# Mutating a minibinder against an ArnR1-like winged helix-turn-helix protein

The target is an ArnR1-like winged helix-turn-helix domain-containing protein from Sulfolobaceae.

Target sequence: MSKELKGIPMYKILAYLRKKREAKTIIEISEGANIPYNTVRDNIYKLMALGAVTYADGKYIITEKGEQILNEFIKQIESLKELVNP

Starting binder: LAELVRRIILGLIDGFRAFMRAKRAARGEPEDAADEVSDDDADDYINFWMDIEPLLRLWRYARRAEAAQ

Every structure and outcome here is a computational prediction, not a laboratory measurement.

## Variant 1: W49D/D51I

W49D/D51I is predicted to bind better than the starting design. In binder helix 2, W49 lies against target M1, F73 and I77. The smaller D49 still touches F73 and adds a salt bridge to target K3, while binder I52 comes to rest on target L80. Position 51 has no lasting contact before or after. An acid near the target's lysine is a plausible source of the gain, though the mutations are not tested apart. This variant becomes the current lead.

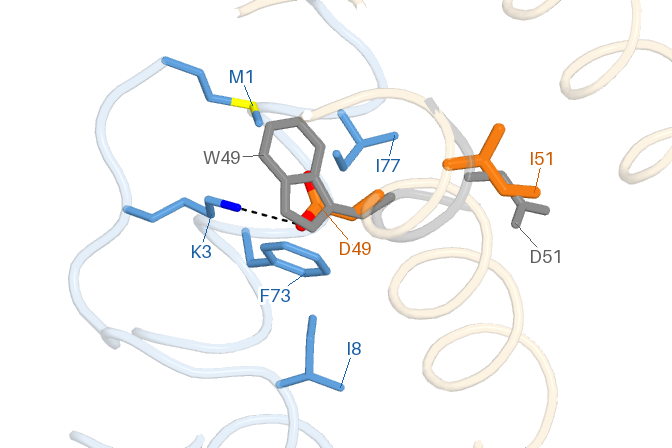
W49D/D51I, with old side chains in gray, new ones in orange, and target M1, K3, I8, F73 and I77 in blue. Here and below, any dashes link polar atoms that lie close in one sampled model; the discussion ignores those that don't recur across predictions.

## Variant 2: E31P/D39L/N47E

With E31P/D39L/N47E, the modelled interface improves. In helix 2, D39 touches only target K19, whereas L39 fits against target R18, E67, L70 and N71, and neighboring binder D40 gains a salt bridge to R18. Leucine may suit the nonpolar surface formed by L70 and the carbon stems of the surrounding polar residues. N47E trades a hydrogen bond to target K12 for a glancing contact, and loop position 31 stays off the interface. Their individual shares are unknown, and all three mutations are carried forward.

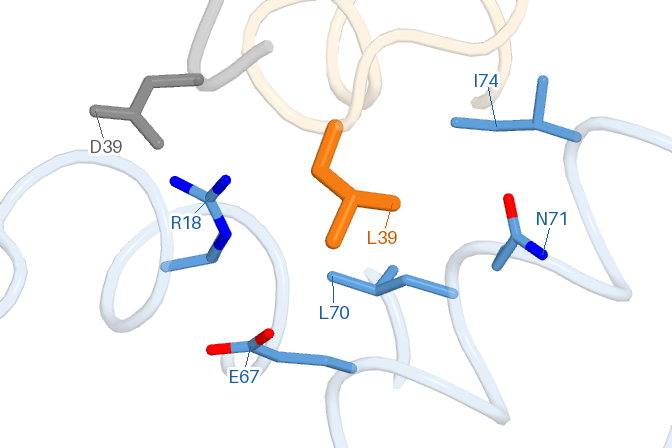
D39L among target R18, E67, L70, N71 and I74, with the old binder laid onto the new pose.

## Variant 3: L12Y/L58F

L12Y/L58F leaves predicted binding essentially unchanged. Neither binder position 12 in helix 1 nor 58 in helix 2 holds a steady contact with the target, as leucine or as an aromatic. Elsewhere, binder D43 loses its salt bridge to target K19 with no evident net cost. The current lead is kept.

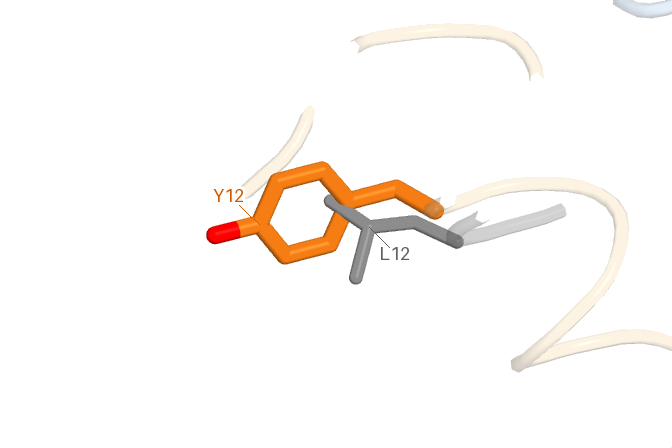
L12Y, with no target residue near enough to be drawn.

## Variant 4: L39V/E47L

L39V/E47L is computed to be strongly unfavorable. Where L39 reaches target R18, E67, L70 and N71, V39 only grazes target K19. L47 gives up the light touch of E47 on target K12, and the bridge from binder D43 to K19 disappears. Valine is hydrophobic but shorter than leucine and less suited to a helix, so reach and shape may matter at position 39. Neither mutation is kept.

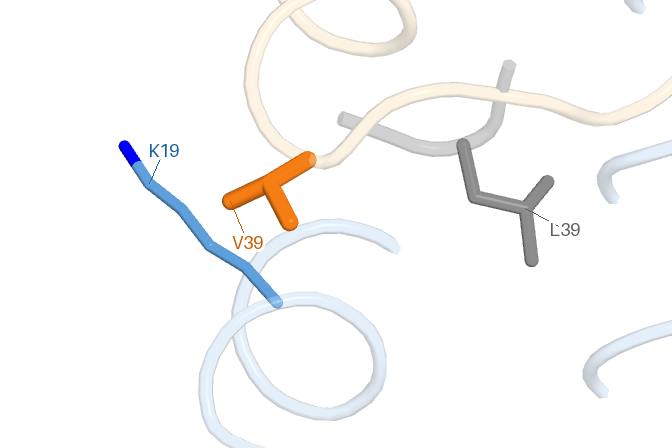
L39V near target K19, with the old binder superposed on the new pose.

## Variant 5: I13L/M50Q

I13L/M50Q is predicted to bind far worse and is dropped. In the current lead, I13 of helix 1 rests on target L80 and K81, and M50 of helix 2 covers target I8. The variant cannot be placed reliably on the target, so its contacts are unknown. Altered branching at position 13, a polar amide against I8, or both could be responsible.

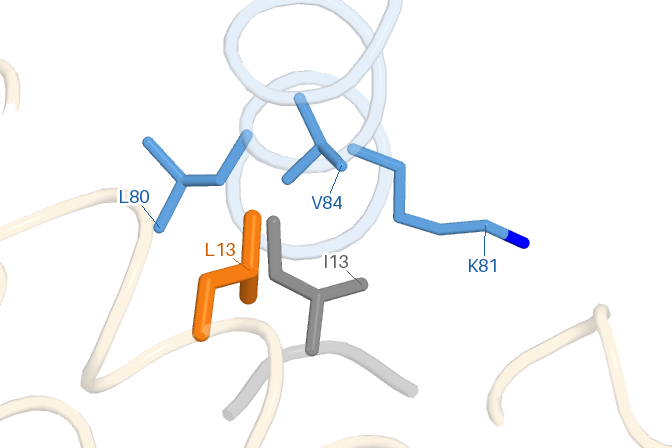
I13L beside target L80, K81 and V84.

## Variant 6: L39D/D49W

Restoring two starting residues with L39D/D49W is predicted to diminish binding. D39 touches target R18 and K19 and forms salt bridges with R18 and R21, but it leaves target E67, L70 and N71, and binder D40 loses its own bridge to R18. W49 lies against target E4, F73 and I77 without the charge pairing to K3. The new salt bridges apparently do not repay these losses, and the current lead stands.

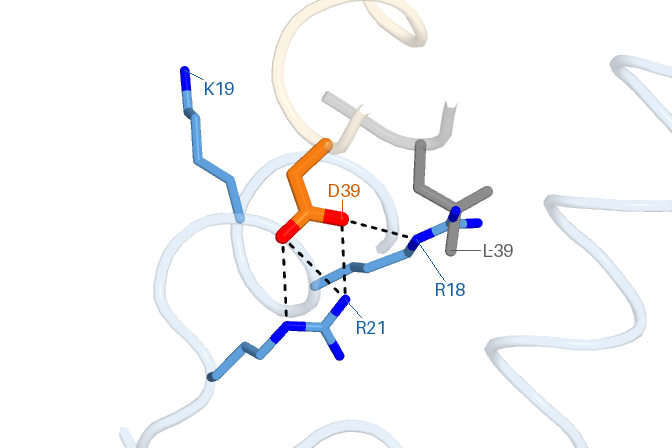
L39D with target R18, K19 and R21, the old binder overlaid on the new pose.

## Variant 7: Y45A/E53A

The modelled interface deteriorates sharply with Y45A/E53A. In the current lead's helix 2, Y45 spreads over target I74, I77 and E78 and hydrogen-bonds to E78, while E53 pairs with target K3. Alanine can supply neither a broad ring nor a charge, which may explain why no dependable binding arrangement emerges. Which loss matters more is unresolved, and both original residues stay.

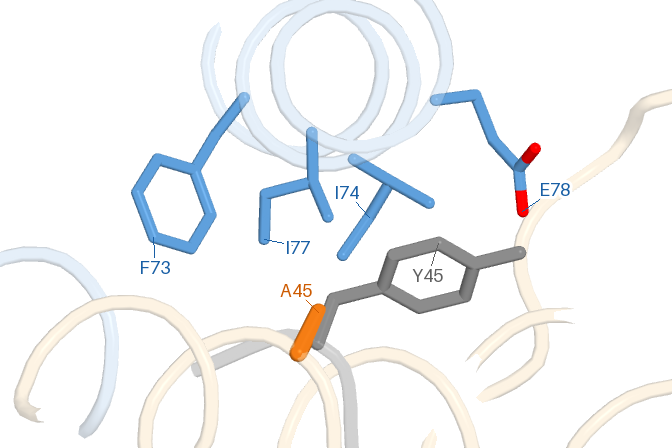
Y45A facing target F73, I74, I77 and E78.

## Variant 8: R17E/S38A

R17E/S38A is predicted to boost binding. In helix 1, R17 hydrogen-bonds to the backbone of target E78, but it also presses its positive charge against target K81. E17 only brushes K81, so any benefit there more likely comes from relieving repulsion than from a new ion pair. In helix 2, A38 settles onto target I74, which S38 hardly reaches. Binder V37 leaves I74, and binder A42 gains contact with target A15 and L70. Either mutation could drive the gain, and both join the current lead.

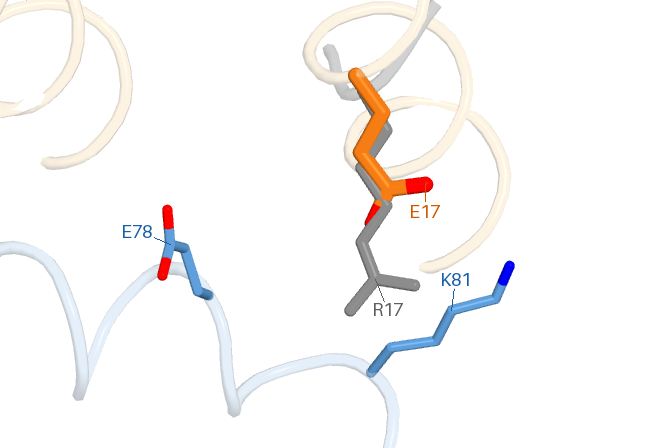
R17E next to target E78 and K81.

## Variant 9: A42S/I52Q

A42S/I52Q is computed to be highly unfavorable. Both helix 2 positions meet nonpolar surface in the current lead, A42 at target A15 and L70, and I52 at target L80. The variant yields no trustworthy pose. A likely reason is that polar groups here would shed water without finding good hydrogen-bond partners. The pair is discarded.

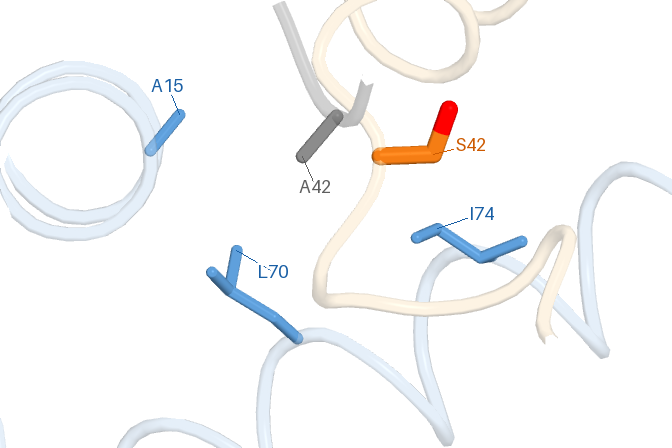
A42S near target A15, L70 and I74, with the variant laid onto the earlier design's pose.

## Variant 10: A42I/L56V

With A42I/L56V, the design is predicted to bind much worse. I42 keeps target A15 but touches F73 in place of L70, and V56, further along helix 2, still meets target L80. Binder W59 gains contact with target L83, while binder D40 loses its salt bridges to target R18 and R21. Extra bulk at position 42 may nudge that end of the helix out of place, although L56V could also contribute. The current lead is unchanged.

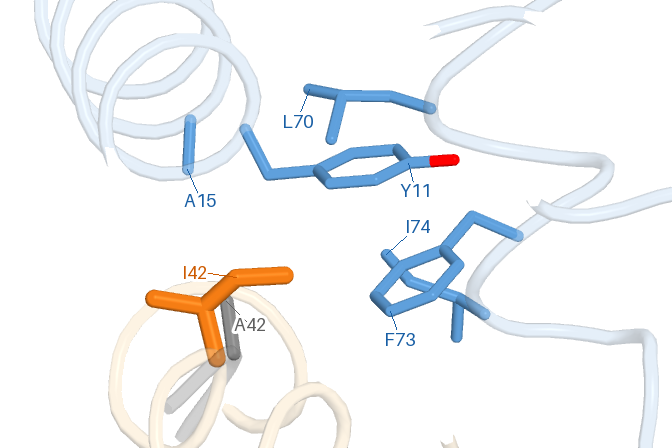
A42I among target Y11, A15, L70, F73 and I74, with the old binder fitted onto the new pose.

## Variant 11: R6W/D49A

R6W/D49A is predicted to diminish binding greatly and is set aside. In helix 1, R6 leans on target V84, whereas W6 finds no stable partner. A49 retains target F73 but loses I77 and the salt bridge to K3. Binder E53 also lets go of K3, and binder A42 and I46 lose target A15 and I8, respectively. This suggests that D49 offers more than small size, though R6W confounds the comparison.

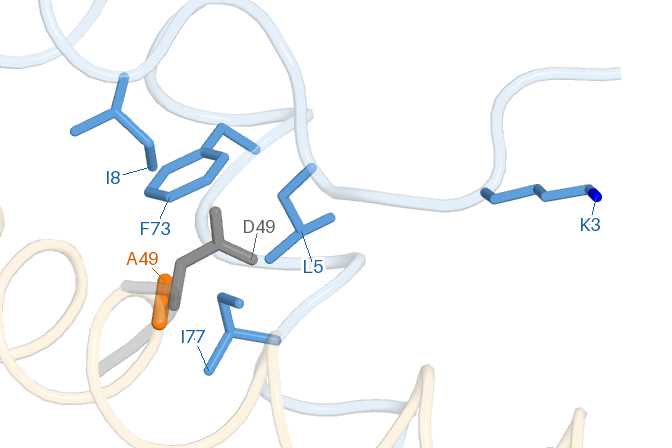
D49A with target K3, L5, I8, F73 and I77.

## Variant 12: L39R/I52T/W59R

Under L39R/I52T/W59R, the modelled interface deteriorates severely. These hydrophobic residues span helix 2 in the current lead: L39 sits by target R18 and L70, I52 on target L80, and W59 on target V84. The variant's placement is too uncertain to read contacts from. R39 might be repelled by R18, and the other replacements would probably cover nonpolar surface poorly. None is retained.

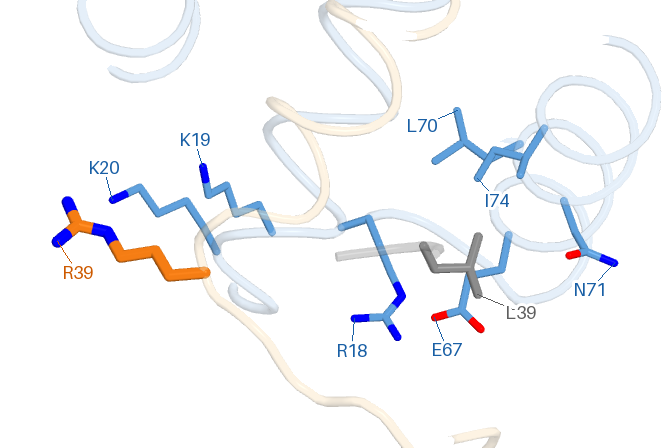
L39R near target R18, K19, E67, L70 and N71, with the variant superposed on the earlier design's pose.

## Variant 13: L39D/D49W

Repeated on the current lead, which now carries R17E/S38A, L39D/D49W is predicted to bind far worse. D39 exchanges the leucine's contacts for a touch on target K19 and a salt bridge to target R21. W49 keeps target F73 and I77 but cannot pair with K3. Binder A38 also loses target I74, and binder D40 loses its bridges to R18 and R21. These wider losses may explain why the penalty exceeds that in variant 6. L39 and D49 stay.

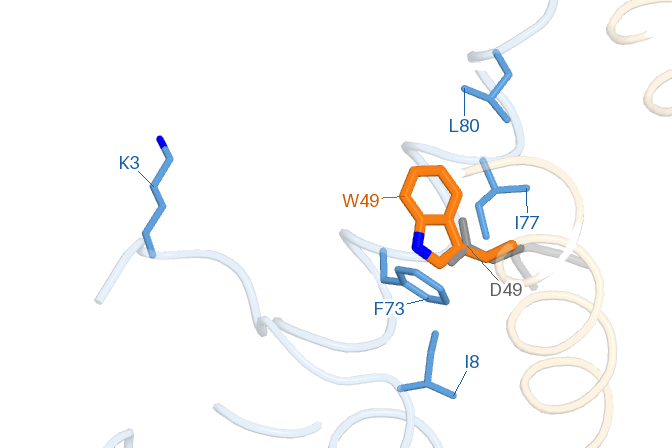
D49W amid target K3, I8, F73, I77 and L80.

## Variant 14: F16H/L39E/I46V

F16H/L39E/I46V is computed to be very unfavorable. In helix 1, H16 loses the faint contact of F16 with target I77. E39 leaves the patch around target L70 and pairs with target R21, while binder D40 loses that partner, hinting that the acids compete. V46 holds target Y11, K12 and F73 but, being shorter than isoleucine, misses I8. Binder A38 also parts from target I74. The cost cannot be assigned to one mutation, and the current lead remains.

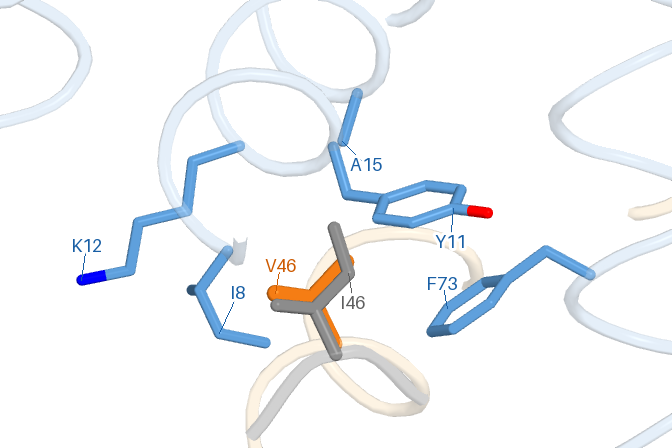
I46V surrounded by target I8, Y11, K12, A15 and F73.

## Variant 15: D40L/D43Y/W59F

D40L/D43Y/W59F is predicted to diminish binding steeply. In the current lead's helix 2, D40 forms salt bridges with target R18 and R21, D43 pairs with target K19, and W59 covers target V84. No reliable complex is obtained for the variant. Removing acids that face a basic patch is a reasonable explanation, with the smaller ring at position 59 possibly adding to it. The mutations are not adopted.

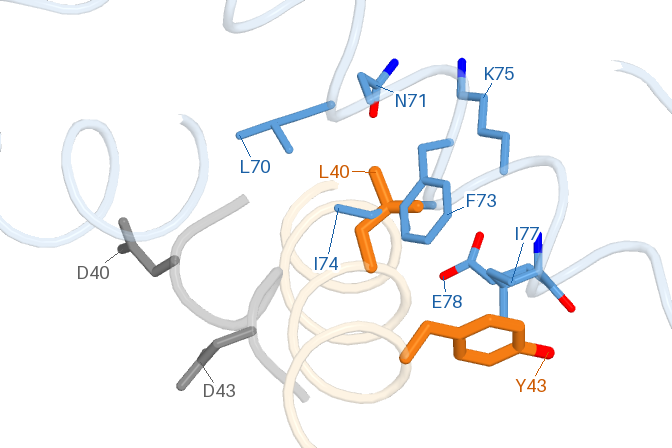
D40L/D43Y with the variant laid onto the earlier design's pose, showing target L70, N71, F73, I74, K75, I77 and E78.

## Variant 16: I46Y/M50Y

The modelled interface deteriorates greatly with I46Y/M50Y. Midway along helix 2, I46 nestles among target I8, Y11, K12 and F73, and M50 shares I8 from one turn away. The double tyrosine variant has no well-defined position on the target. Its rigid, hydroxyl-tipped rings may be too large for space that aliphatic chains already fill. I46 and M50 are retained.

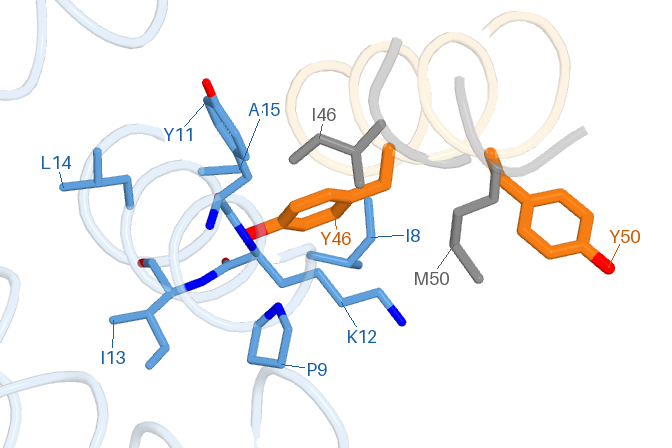
I46Y/M50Y by target I8, Y11, K12 and A15, with the variant overlaid on the earlier design's pose.

## Variant 17: I13W/D43Q

I13W/D43Q is predicted to bind much worse and is not kept. Tryptophan adds considerable bulk where I13 meets target L80 and K81, and glutamine removes the charge that pairs D43 with target K19. The variant's pose is unreliable, so crowding and lost attraction are only possible explanations. Together with variant 5, it hints that position 13 prefers isoleucine's shape.

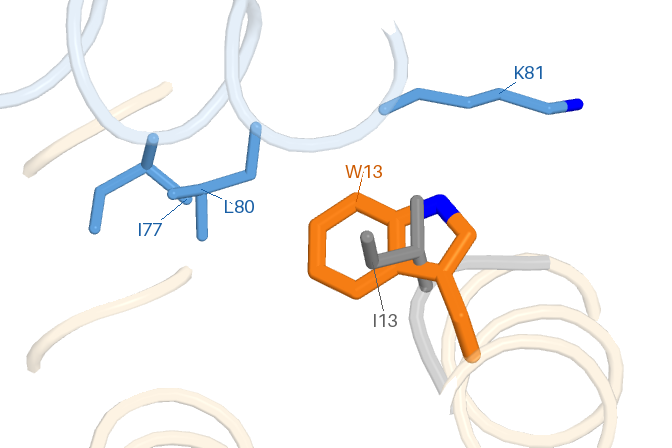
I13W against target I77, L80 and K81, with the variant placed in the earlier design's pose.

## Final design

The best design overall is variant 8, which carries R17E/E31P/S38A/D39L/N47E/W49D/D51I. It is predicted to bind far better than the starting design, and its interface is modelled with confidence.

Final sequence: LAELVRRIILGLIDGFEAFMRAKRAARGEPPDAADEVALDDADDYIEFDMIIEPLLRLWRYARRAEAAQ

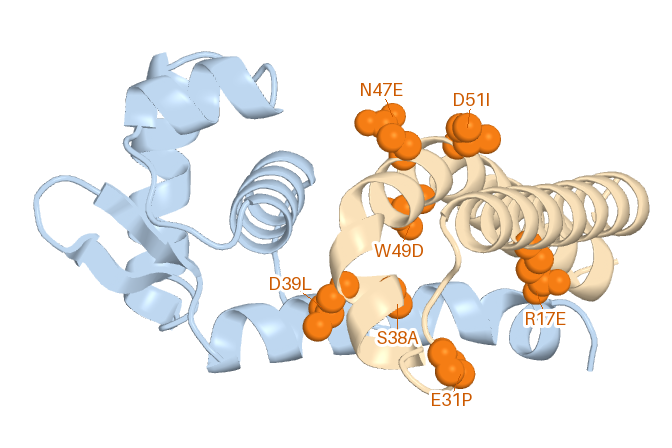
The whole final complex, with the target in pale blue, the binder in pale orange, and side chains that differ from the start as orange spheres.

## What this target wants from a binder

The predictions favor a hydrophobic stripe along binder helix 2, bordered by acids. Every variant combines mutations, so preferences at single positions are inferences.

The favored stripe has leucine at 39 against target R18 and L70, small alanines at 38 and 42, and tyrosine at 45 over target I74, I77 and E78. Aliphatic I46 and M50 cover the region around target I8. Binder F48 meets target I77, I52 and L56 meet target L80, and W59 meets target V84. From helix 1, R6, I9 and L10 also cover V84, while I13 fits against L80 and K81.

Around this stripe, the predictions favor binder acids opposite the target's basic residues: E36 with R21, D40 with R18 and R21, D43 with K19, E47 with K12, D49 and E53 with K3, and D14 with K81.

They argue against a positive charge beside target K81, stripping away those acids, and putting polar residues at the stripe's hydrophobic positions, even when an acid at binder position 39 can form a salt bridge. Size appears to matter as much as hydrophobicity: variants that shorten binder L39, Y45 or I46, or enlarge I13, A42 or I46, are all predicted to bind far worse.